# Designing a nanobody against a DUF6630 protein

The starting design is a 125-residue nanobody (VHH) modelled against a DUF6630 domain-containing protein from Chryseobacterium vrystaatense, possibly just one domain of it.

Target: MEKYFRIVNLLIPNQLELDQMKLRLSKINEQPEIYIKDNSRMITKSDDYLWLAMVDLLIDNGYAFEIDWKENCKTAEDCINNLFKKYKIFLELHIDVDEETDPEEFFRIANRELEKLGNYRIYLIDINSDSYVFTVGKLDSVQELQFLDKRISIF

Starting design: QVQLVESGGGSVQAGGSLRLSCVASGDIRGYDLLGWFRQAPGKEREGVAALSLSTGKTYYADSVKGRFTVSLDNAKNTVYLQMNSLKPEDTALYYCAAIGDEPPPGGRPRAHYYWGQGTQVTVSA

Here is the predicted structure of the unmutated complex.
């Protein structure tokens, strides 16, 4: 649980939402069935259900998005711009890409633009699925997350 | 591709010190972090200390903060872990690691760890 608390401290700037996240994760850790039984991801006890629960809670609270790996880049861009609003980051991306550009390539292009603008990065929270779960953060915070868990990667 | 070779492990009494070394061969410039992980018997591998290759900022597990120091000698491509005030709970196999995103093979990005072989640290009560 200490690792998960350190991770969510880096992900959630709002103290009330952070405290609620920690309580829900603690409850799921004690009683996994409350999450596994009702979860839409078809999870079993053999899965890393705490990681998936954290991801679901981030998405539900607007701190992350999940899109299909073949999703169009305009949708990916809109998600990033909504994450900027949620995190109170005063940036807006508008990137022209070819229609054949997939979301992964788009995220890499967007990160190159963000590097020019400052120290924010788009990063993946890997759940071993056909989808991308992604969010934004400051480089130092994202690199601390990479140190804490191998399922964090920068596009 | 990077190869990592650790050295400096050994046995020491509680309160003692050790210095681990990790020589990286190959190009490390494409990685995000270079540092140290450990695995005690029956536990999962955990991060101990790492250094950002782009910013130089260091990161530590809470259990080692203030006792361990990670540093990099760029000229020798060597990352060090200075371990002071060692405790029995620090006993583990210590791995050097490089952390970064693999080039995608037409799929999703994922964090990739390149691991050394490990060096044993044993701390007696």
């Amino acid at each position: 649980m200490e690792k998960y608390f350190r991770i969510v401290n880096l992900l959630i700037p709002n103290q009330l939402e952070l405290d609620q996240m920690k309580l829900r994760l603690s409850k799921i850790n004690e009683q996994p069935e409350i999450y596994i039984k009702d979860n839409s991801r078809m999870i079993t006890k053999s899965d890393d259900y705490l990681w998936l629960a954290m991801v679901d809670l981030l998405i539900d609270n607007g701190y992350a998005f999940e899109i299909d790996w073949k999703e169009n880049c305009k949708t990916a861009e809109d998600c990033i711009n909504n994450l900027f609003k949620k995190y109170k980051i005063f940036l807006e991306l508008h990137i022209d890409v070819d229609e054949e550009t997939d979301p992964e390539e788009f995220f890499r292009i967007a990160n190159r633009e963000l590097e020019k603008l400052g120290n924010y990065r788009i990063y993946l929270i890997d759940i071993n699925s056909d989808s991308y779960v992604f969010t934004v953060g400051k480089l130092d915070s994202v690199q601390e997350l990479q140190f804490l868990d191998k399922r964090i990667s920068i596009f | 591709q990077v190869q990592l070779v650790e050295s400096g492990g050994g046995s020491v009494q509680a309160g003692g010190s050790l210095r681990l070394s990790c020589v990286a061969s190959g190009d490390i410039r494409g990685y995000d972090l270079l540092g140290w992980f450990r695995q005690a018997p029956g536990k999962e591998r955990e991060g101990v200390a790492a250094l950002s290759l782009s910013t130089g900022k260091t990161y530590y597990a809470d259990s080692v903060k203030g006792r361990f120091t990670v540093s990099l000698d760029n000229a020798k491509n060597t990352v060090y872990l200075q371990m002071n005030s060692l405790k029995p709970e620090d006993t583990a196999l210590y791995y050097c690691a490089a952390i970064g995103d693999e080039p995608p093979p037409g799929g999703r990005p994922r964090a990739h760890y390149y691991w050394g072989q490990g060096t044993q640290v044993t701390v007696s009560a």

Numbering runs sequentially along each chain and follows no antibody scheme. All structures and effects on binding here come from computation, not experiment.

The binder's CDR1 and CDR2 lie against a target helix carrying D140, Q143, E144, Q146 and F147. Its CDR3 reaches a neighbouring target surface that includes L124, Y132, K150 and F155, while framework residues meet target R6. Each candidate is compared with the working design, the best so far. Swaps always name binder residues.

## Candidate 1

Should Y59→D/I99→L/G107→A be avoided? In CDR2, Y59 hydrogen-bonds to the backbone of target D140 and rests against Q143, E144 and F147. In CDR3, I99 grazes target Q146 and G107 grazes target E104.

Result: Yes, predicted binding drops sharply. No reliable pose emerges. Aspartate at 59 removes a ring and puts negative charge near acidic target residues, a plausible cause, though the swaps cannot be separated.

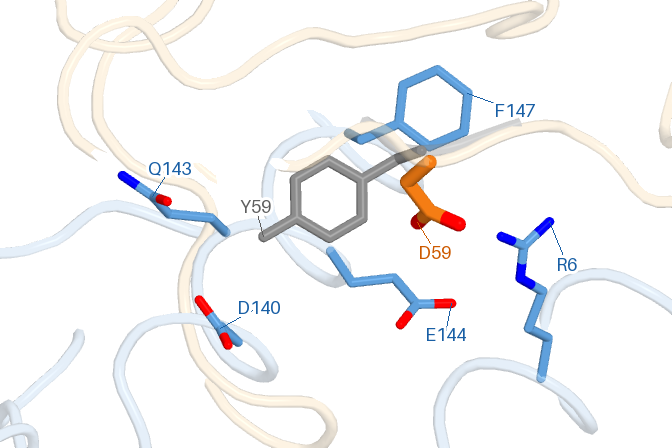
Y59→D overlaid on the earlier pose near target D140, Q143, E144 and F147, with the old side chain gray, the new one orange and target residues blue. Each close-up shows one of several predicted models, with close polar atoms joined by dashes; the discussion ignores those that don't recur across predictions.

## Candidate 2

Does G107→Y/P109→F weaken or strengthen binding? In CDR3, G107 only brushes target E104, while P109 sits against target E104, L124 and F155.

Result: It greatly weakens predicted binding. The complex cannot be modelled with confidence. Glycine and proline both shape loops, so two aromatic replacements may distort or crowd CDR3.

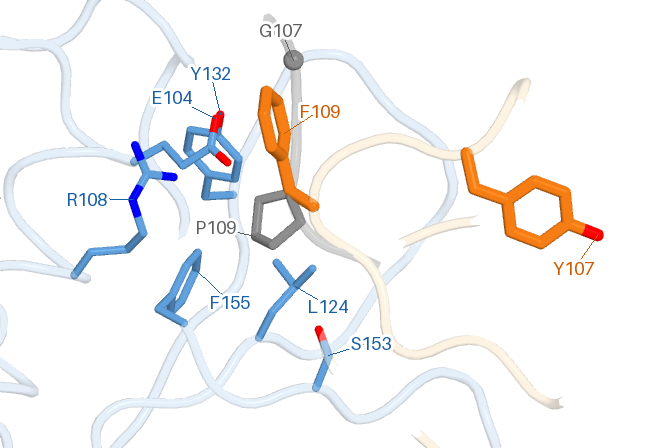
G107→Y/P109→F near target E104, L124, Y132 and F155.

## Candidate 3

What happens to affinity with S52→L/T55→G/A111→D? In CDR2, S52 hydrogen-bonds to target Q143, and T55 skims target L139, D140 and Q143. In CDR3, A111 touches target K150.

Result: Predicted affinity falls steeply, with no dependable pose. Leucine cannot supply serine's side-chain hydrogen bond, but any of the swaps could be responsible.

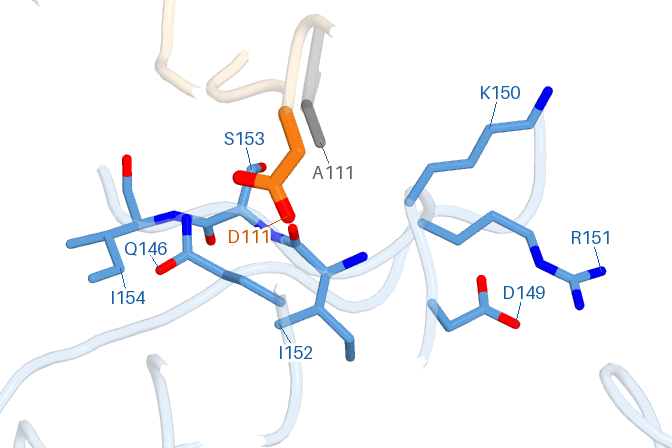
A111→D overlaid on the earlier pose near target Q146, D149, K150 and S153.

## Candidate 4

Does Y59→H help or harm? This CDR2 tyrosine lies along target Q143, E144 and F147 and bonds to the D140 backbone.

Result: It harms predicted binding badly, leaving the placement uncertain. Histidine, like the earlier aspartate, is shorter and more polar, which suggests this site needs tyrosine's reach and broad ring.

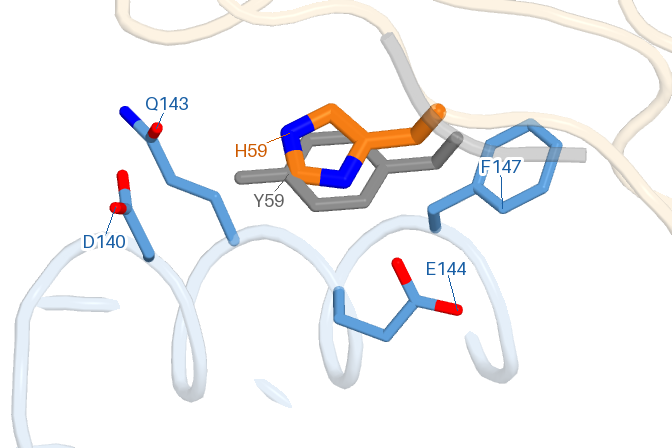
Y59→H near target D140, Q143, E144 and F147.

## Candidate 5

Should D32→N be avoided? In CDR1, D32 touches and hydrogen-bonds to target Q146.

Result: No, it boosts predicted binding greatly and enters the working design. N32 keeps the hydrogen bond and adds no contacts, so these leave the gain unexplained. A neutral amide may suit the approach to this acidic helix better than a negative charge.

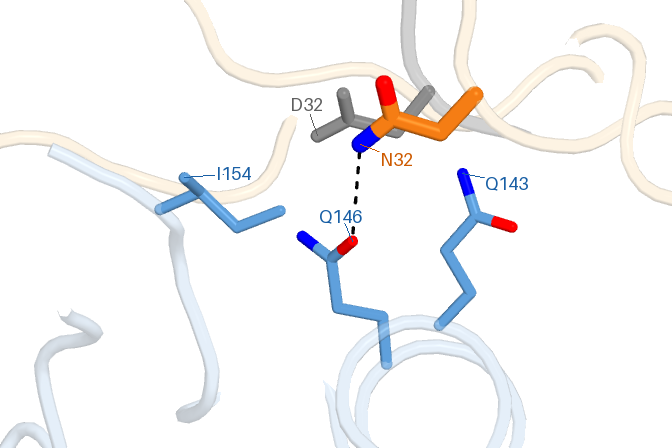
D32→N near target Q143, Q146 and I154.

## Candidate 6

Does A50→L/P109→Y/A111→Q weaken or strengthen binding? In CDR2, A50 meets target F147. In CDR3, P109 contacts target E104, L124 and F155 and makes a backbone hydrogen bond to S153, while A111 touches target K150.

Result: It weakens predicted binding considerably. L50 and Q111 keep their partners, Y109 trades target L124 for target R108, and binder R110 gains a salt bridge to target D126. However, the binder loses its N32 bond to Q146, L33 packing against F147 and Y60 bond to R6. The added bulk may shift the whole nanobody.

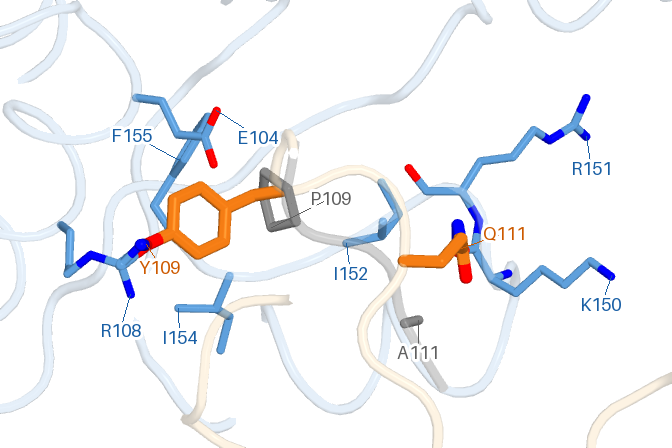
P109→Y/A111→Q near target E104, R108, K150 and F155.

## Candidate 7

What happens to affinity with R108→K/A111→L in CDR3? Binder R108 now forms a salt bridge with target D126, bonds to the S129 and S131 backbones and leans on Y132. A111 touches target K150.

Result: Predicted affinity rises, and both swaps join the working design. K108 keeps those contacts and adds target L124. L111 adds packing against target Q146 and a backbone bond to S153, while P109 settles against target S153 and I154. A snugger CDR3 is the likely reason, though neither swap is tested alone.

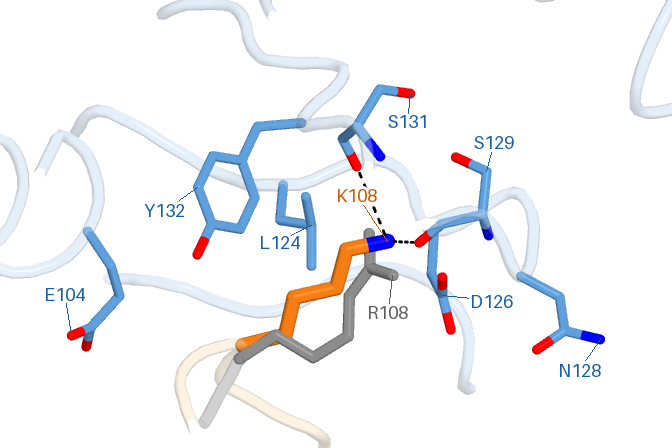
Binder R108→K near target L124, D126, S129, S131 and Y132.

## Candidate 8

Does R29→S/K57→S/Y113→R help or harm? R29 in CDR1 has no lasting target contact, K57 in CDR2 touches target D140, and Y113 in CDR3 touches target K150.

Result: Neither, really; predicted binding barely moves, and the working design stays. S29 remains free, while S57 and Y59 gain hydrogen bonds to target D140. R113 keeps K150 and bonds to the backbones of target Q146 and F147. The new bonds may merely offset what the old side chains provide.

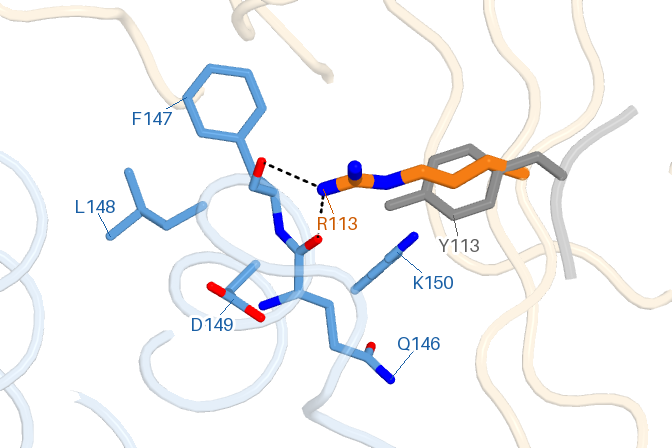
Y113→R near target Q146, F147 and K150.

## Candidate 9

Should G107→K/K108→Y be avoided? In CDR3, G107 grazes target E104 and R108. K108 pairs with target D126, bonds to the S129 and S131 backbones and lies against L124 and Y132.

Result: Yes, predicted binding plunges, and no convincing pose remains. Tyrosine probably cannot replace lysine's charged tip, although losing the flexible glycine could also be responsible.

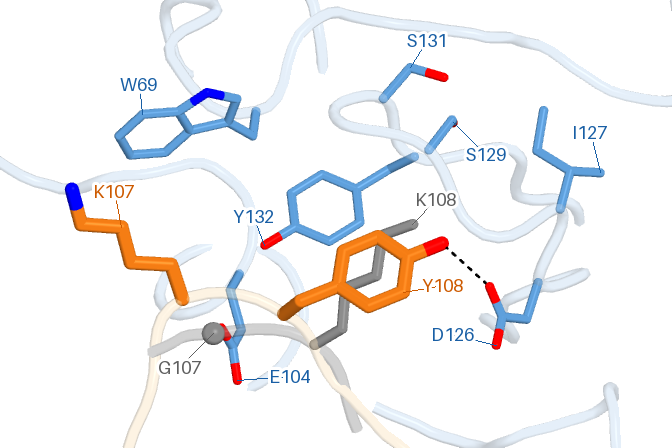
G107→K/K108→Y near target E104, D126, S129, S131 and Y132.

## Candidate 10

Does K57→S alone weaken or strengthen binding? This CDR2 lysine rests against target D140.

Result: Neither; predicted binding is steady, and K57 stays. S57 and Y59 hydrogen-bond to target D140 and T55 packs against it, while L111 loses its bond to target S153. Position 57 apparently does not need a positive charge.

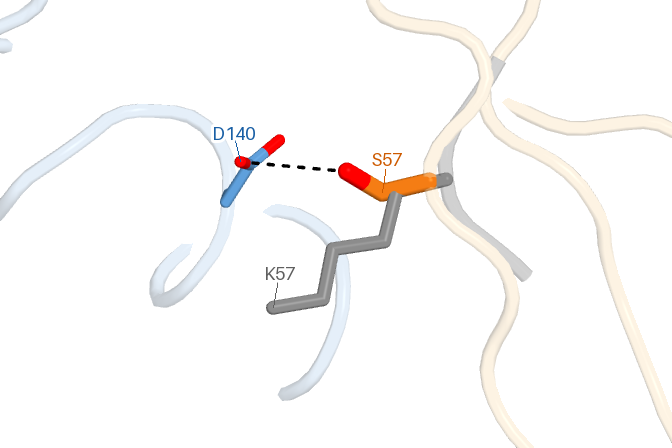
K57→S beside target D140.

## Candidate 11

What happens to affinity with Y113→R alone? This CDR3 tyrosine leans on target K150.

Result: Predicted affinity falls sharply. R113 keeps K150 and bonds to the backbone of target Q146, but not F147, while K108 loses its salt bridge to target D126. The contacts do not clearly explain so large a drop. Since candidate 8 tolerates this swap, its effect seems to depend on context.

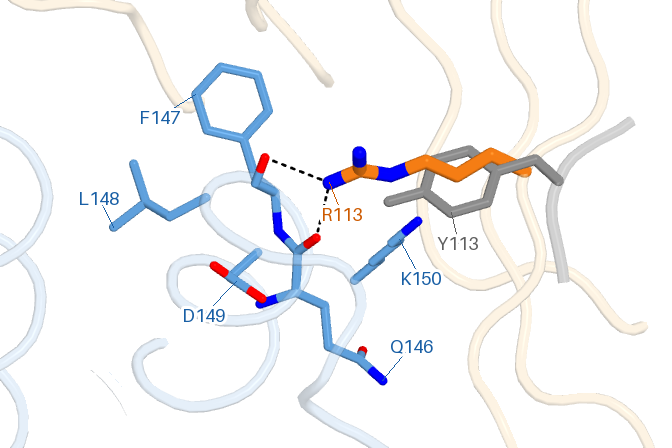
Y113→R near target Q146, F147 and K150.

## Candidate 12

Does L33→R help or harm? In CDR1, L33 nestles against target Q143, Q146 and F147.

Result: It harms predicted binding severely, and no trustworthy pose is found. A long, charged side chain probably fits poorly where leucine covers the hydrophobic ring of F147.

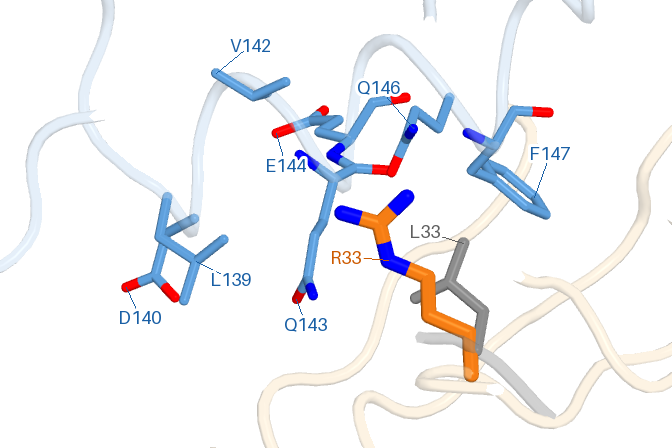
L33→R overlaid on the earlier pose near target Q143, Q146 and F147.

## Candidate 13

Should R110→K be avoided? In CDR3, R110 only brushes target S153.

Result: Not necessarily; it is predicted to be neutral, and the working design is unchanged. K110 is equally peripheral. Binder F37 gains contact with target F147 and L111 with I152, while P109 loses I154 and L111 its bond to S153. These shifts may cancel out.

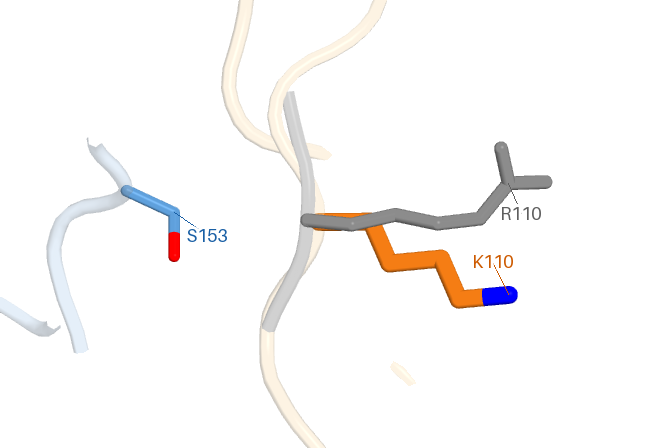
R110→K beside target S153.

## Candidate 14

Does S52→D/L111→I weaken or strengthen binding? S52 in CDR2 hydrogen-bonds to target Q143. L111 in CDR3 contacts target Q146 and K150, and its backbone bonds to S153.

Result: It greatly weakens predicted binding, leaving no credible pose. Aspartate brings negative charge toward the acidic helix, and isoleucine branches closer to the backbone than leucine. Either could spoil the fit.

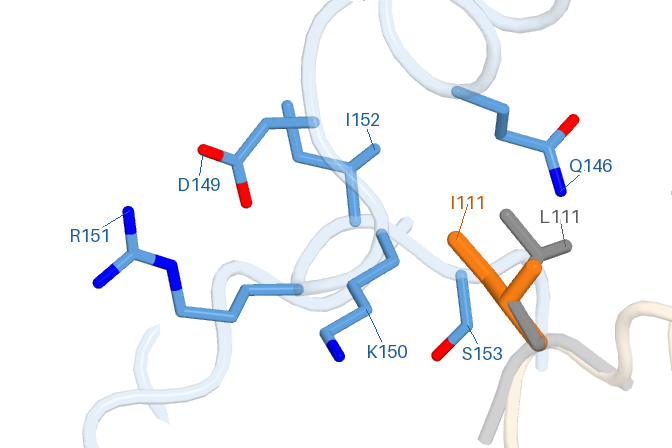
L111→I near target Q146, K150, I152 and S153.

## Candidate 15

What happens to affinity with P104→G/R110→K/Y113→R, all in CDR3? P104 has no lasting target contact, R110 grazes target S153, and Y113 touches target K150.

Result: Predicted affinity rises, and all three swaps enter the working design. G104 stays free and K110 peripheral. R113 keeps K150 and bonds to the backbones of target Q146 and F147. The gain comes despite K108 losing its salt bridge to target D126 and L111 its bond to S153. Glycine may let the loop seat R113 better, but P104→G is never tested alone.

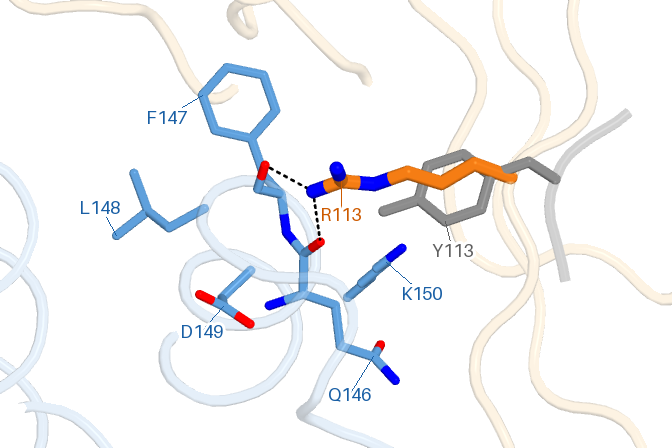
Y113→R near target Q146, F147 and K150.

## Candidate 16

Does L33→Y help or harm? This CDR1 leucine lies against target Q143, Q146 and F147.

Result: It harms predicted binding substantially. Y33 hydrogen-bonds to target Q146 and the Q143 backbone but loses F147. Binder S54 and Y59 gain bonds to Q143 and K57 a salt bridge to D140, while R113 loses its bond to Q146. As with arginine here, the likely problem is a bulkier, more polar side chain disrupting the fit against F147.

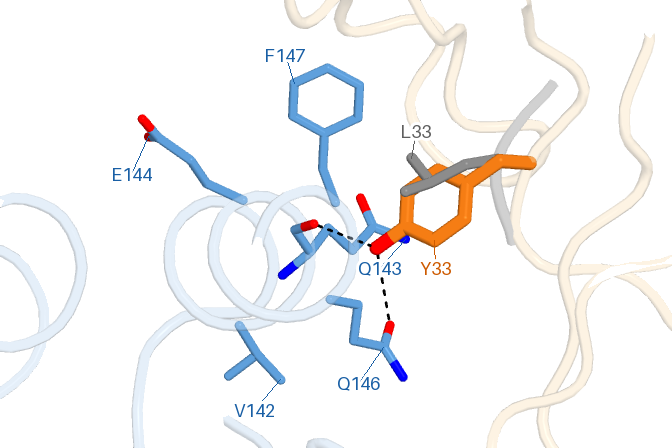
L33→Y near target Q143, Q146 and F147.

## The final design

Candidate 15 is the best overall, carrying D32→N/P104→G/R108→K/R110→K/A111→L/Y113→R. Its interface is modelled with confidence, and its predicted binding far exceeds that of the start.

Final design: QVQLVESGGGSVQAGGSLRLSCVASGDIRGYNLLGWFRQAPGKEREGVAALSLSTGKTYYADSVKGRFTVSLDNAKNTVYLQMNSLKPEDTALYYCAAIGDEPGPGGKPKLHRYWGQGTQVTVSA

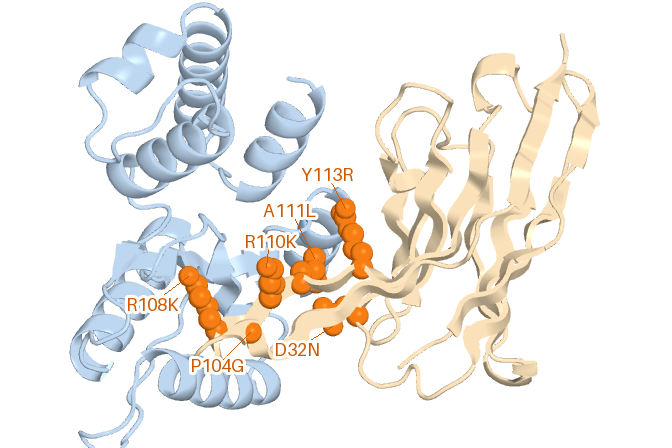
The final complex, with the target pale blue, the binder pale orange and side chains that differ from the start as orange spheres.

## What this target wants

Against the target helix, the predictions favor leucine at binder position 33 and tyrosine at 59, both covering F147, and neutral asparagine at 32 bonding to Q146. Binder A50 and S52 complete this patch and seem best left small, though they change only alongside other swaps. Position 57 accepts lysine or serine.

In CDR3, they favor G107 and P109 for loop shape, lysine at 108 reaching target L124, Y132 and the S129 and S131 backbones, and leucine at 111 against target Q146, K150 and I152. This evidence comes from combined swaps. Arginine at 113 is favored together with G104 and K110, but disfavored alone.

The predictions argue against arginine or tyrosine at 33, shorter polar residues at 59 and, more tentatively, aromatic bulk at 107–109 or negative charge facing the helix. Extra hydrogen bonds do not appear to compensate for lost packing against target F147.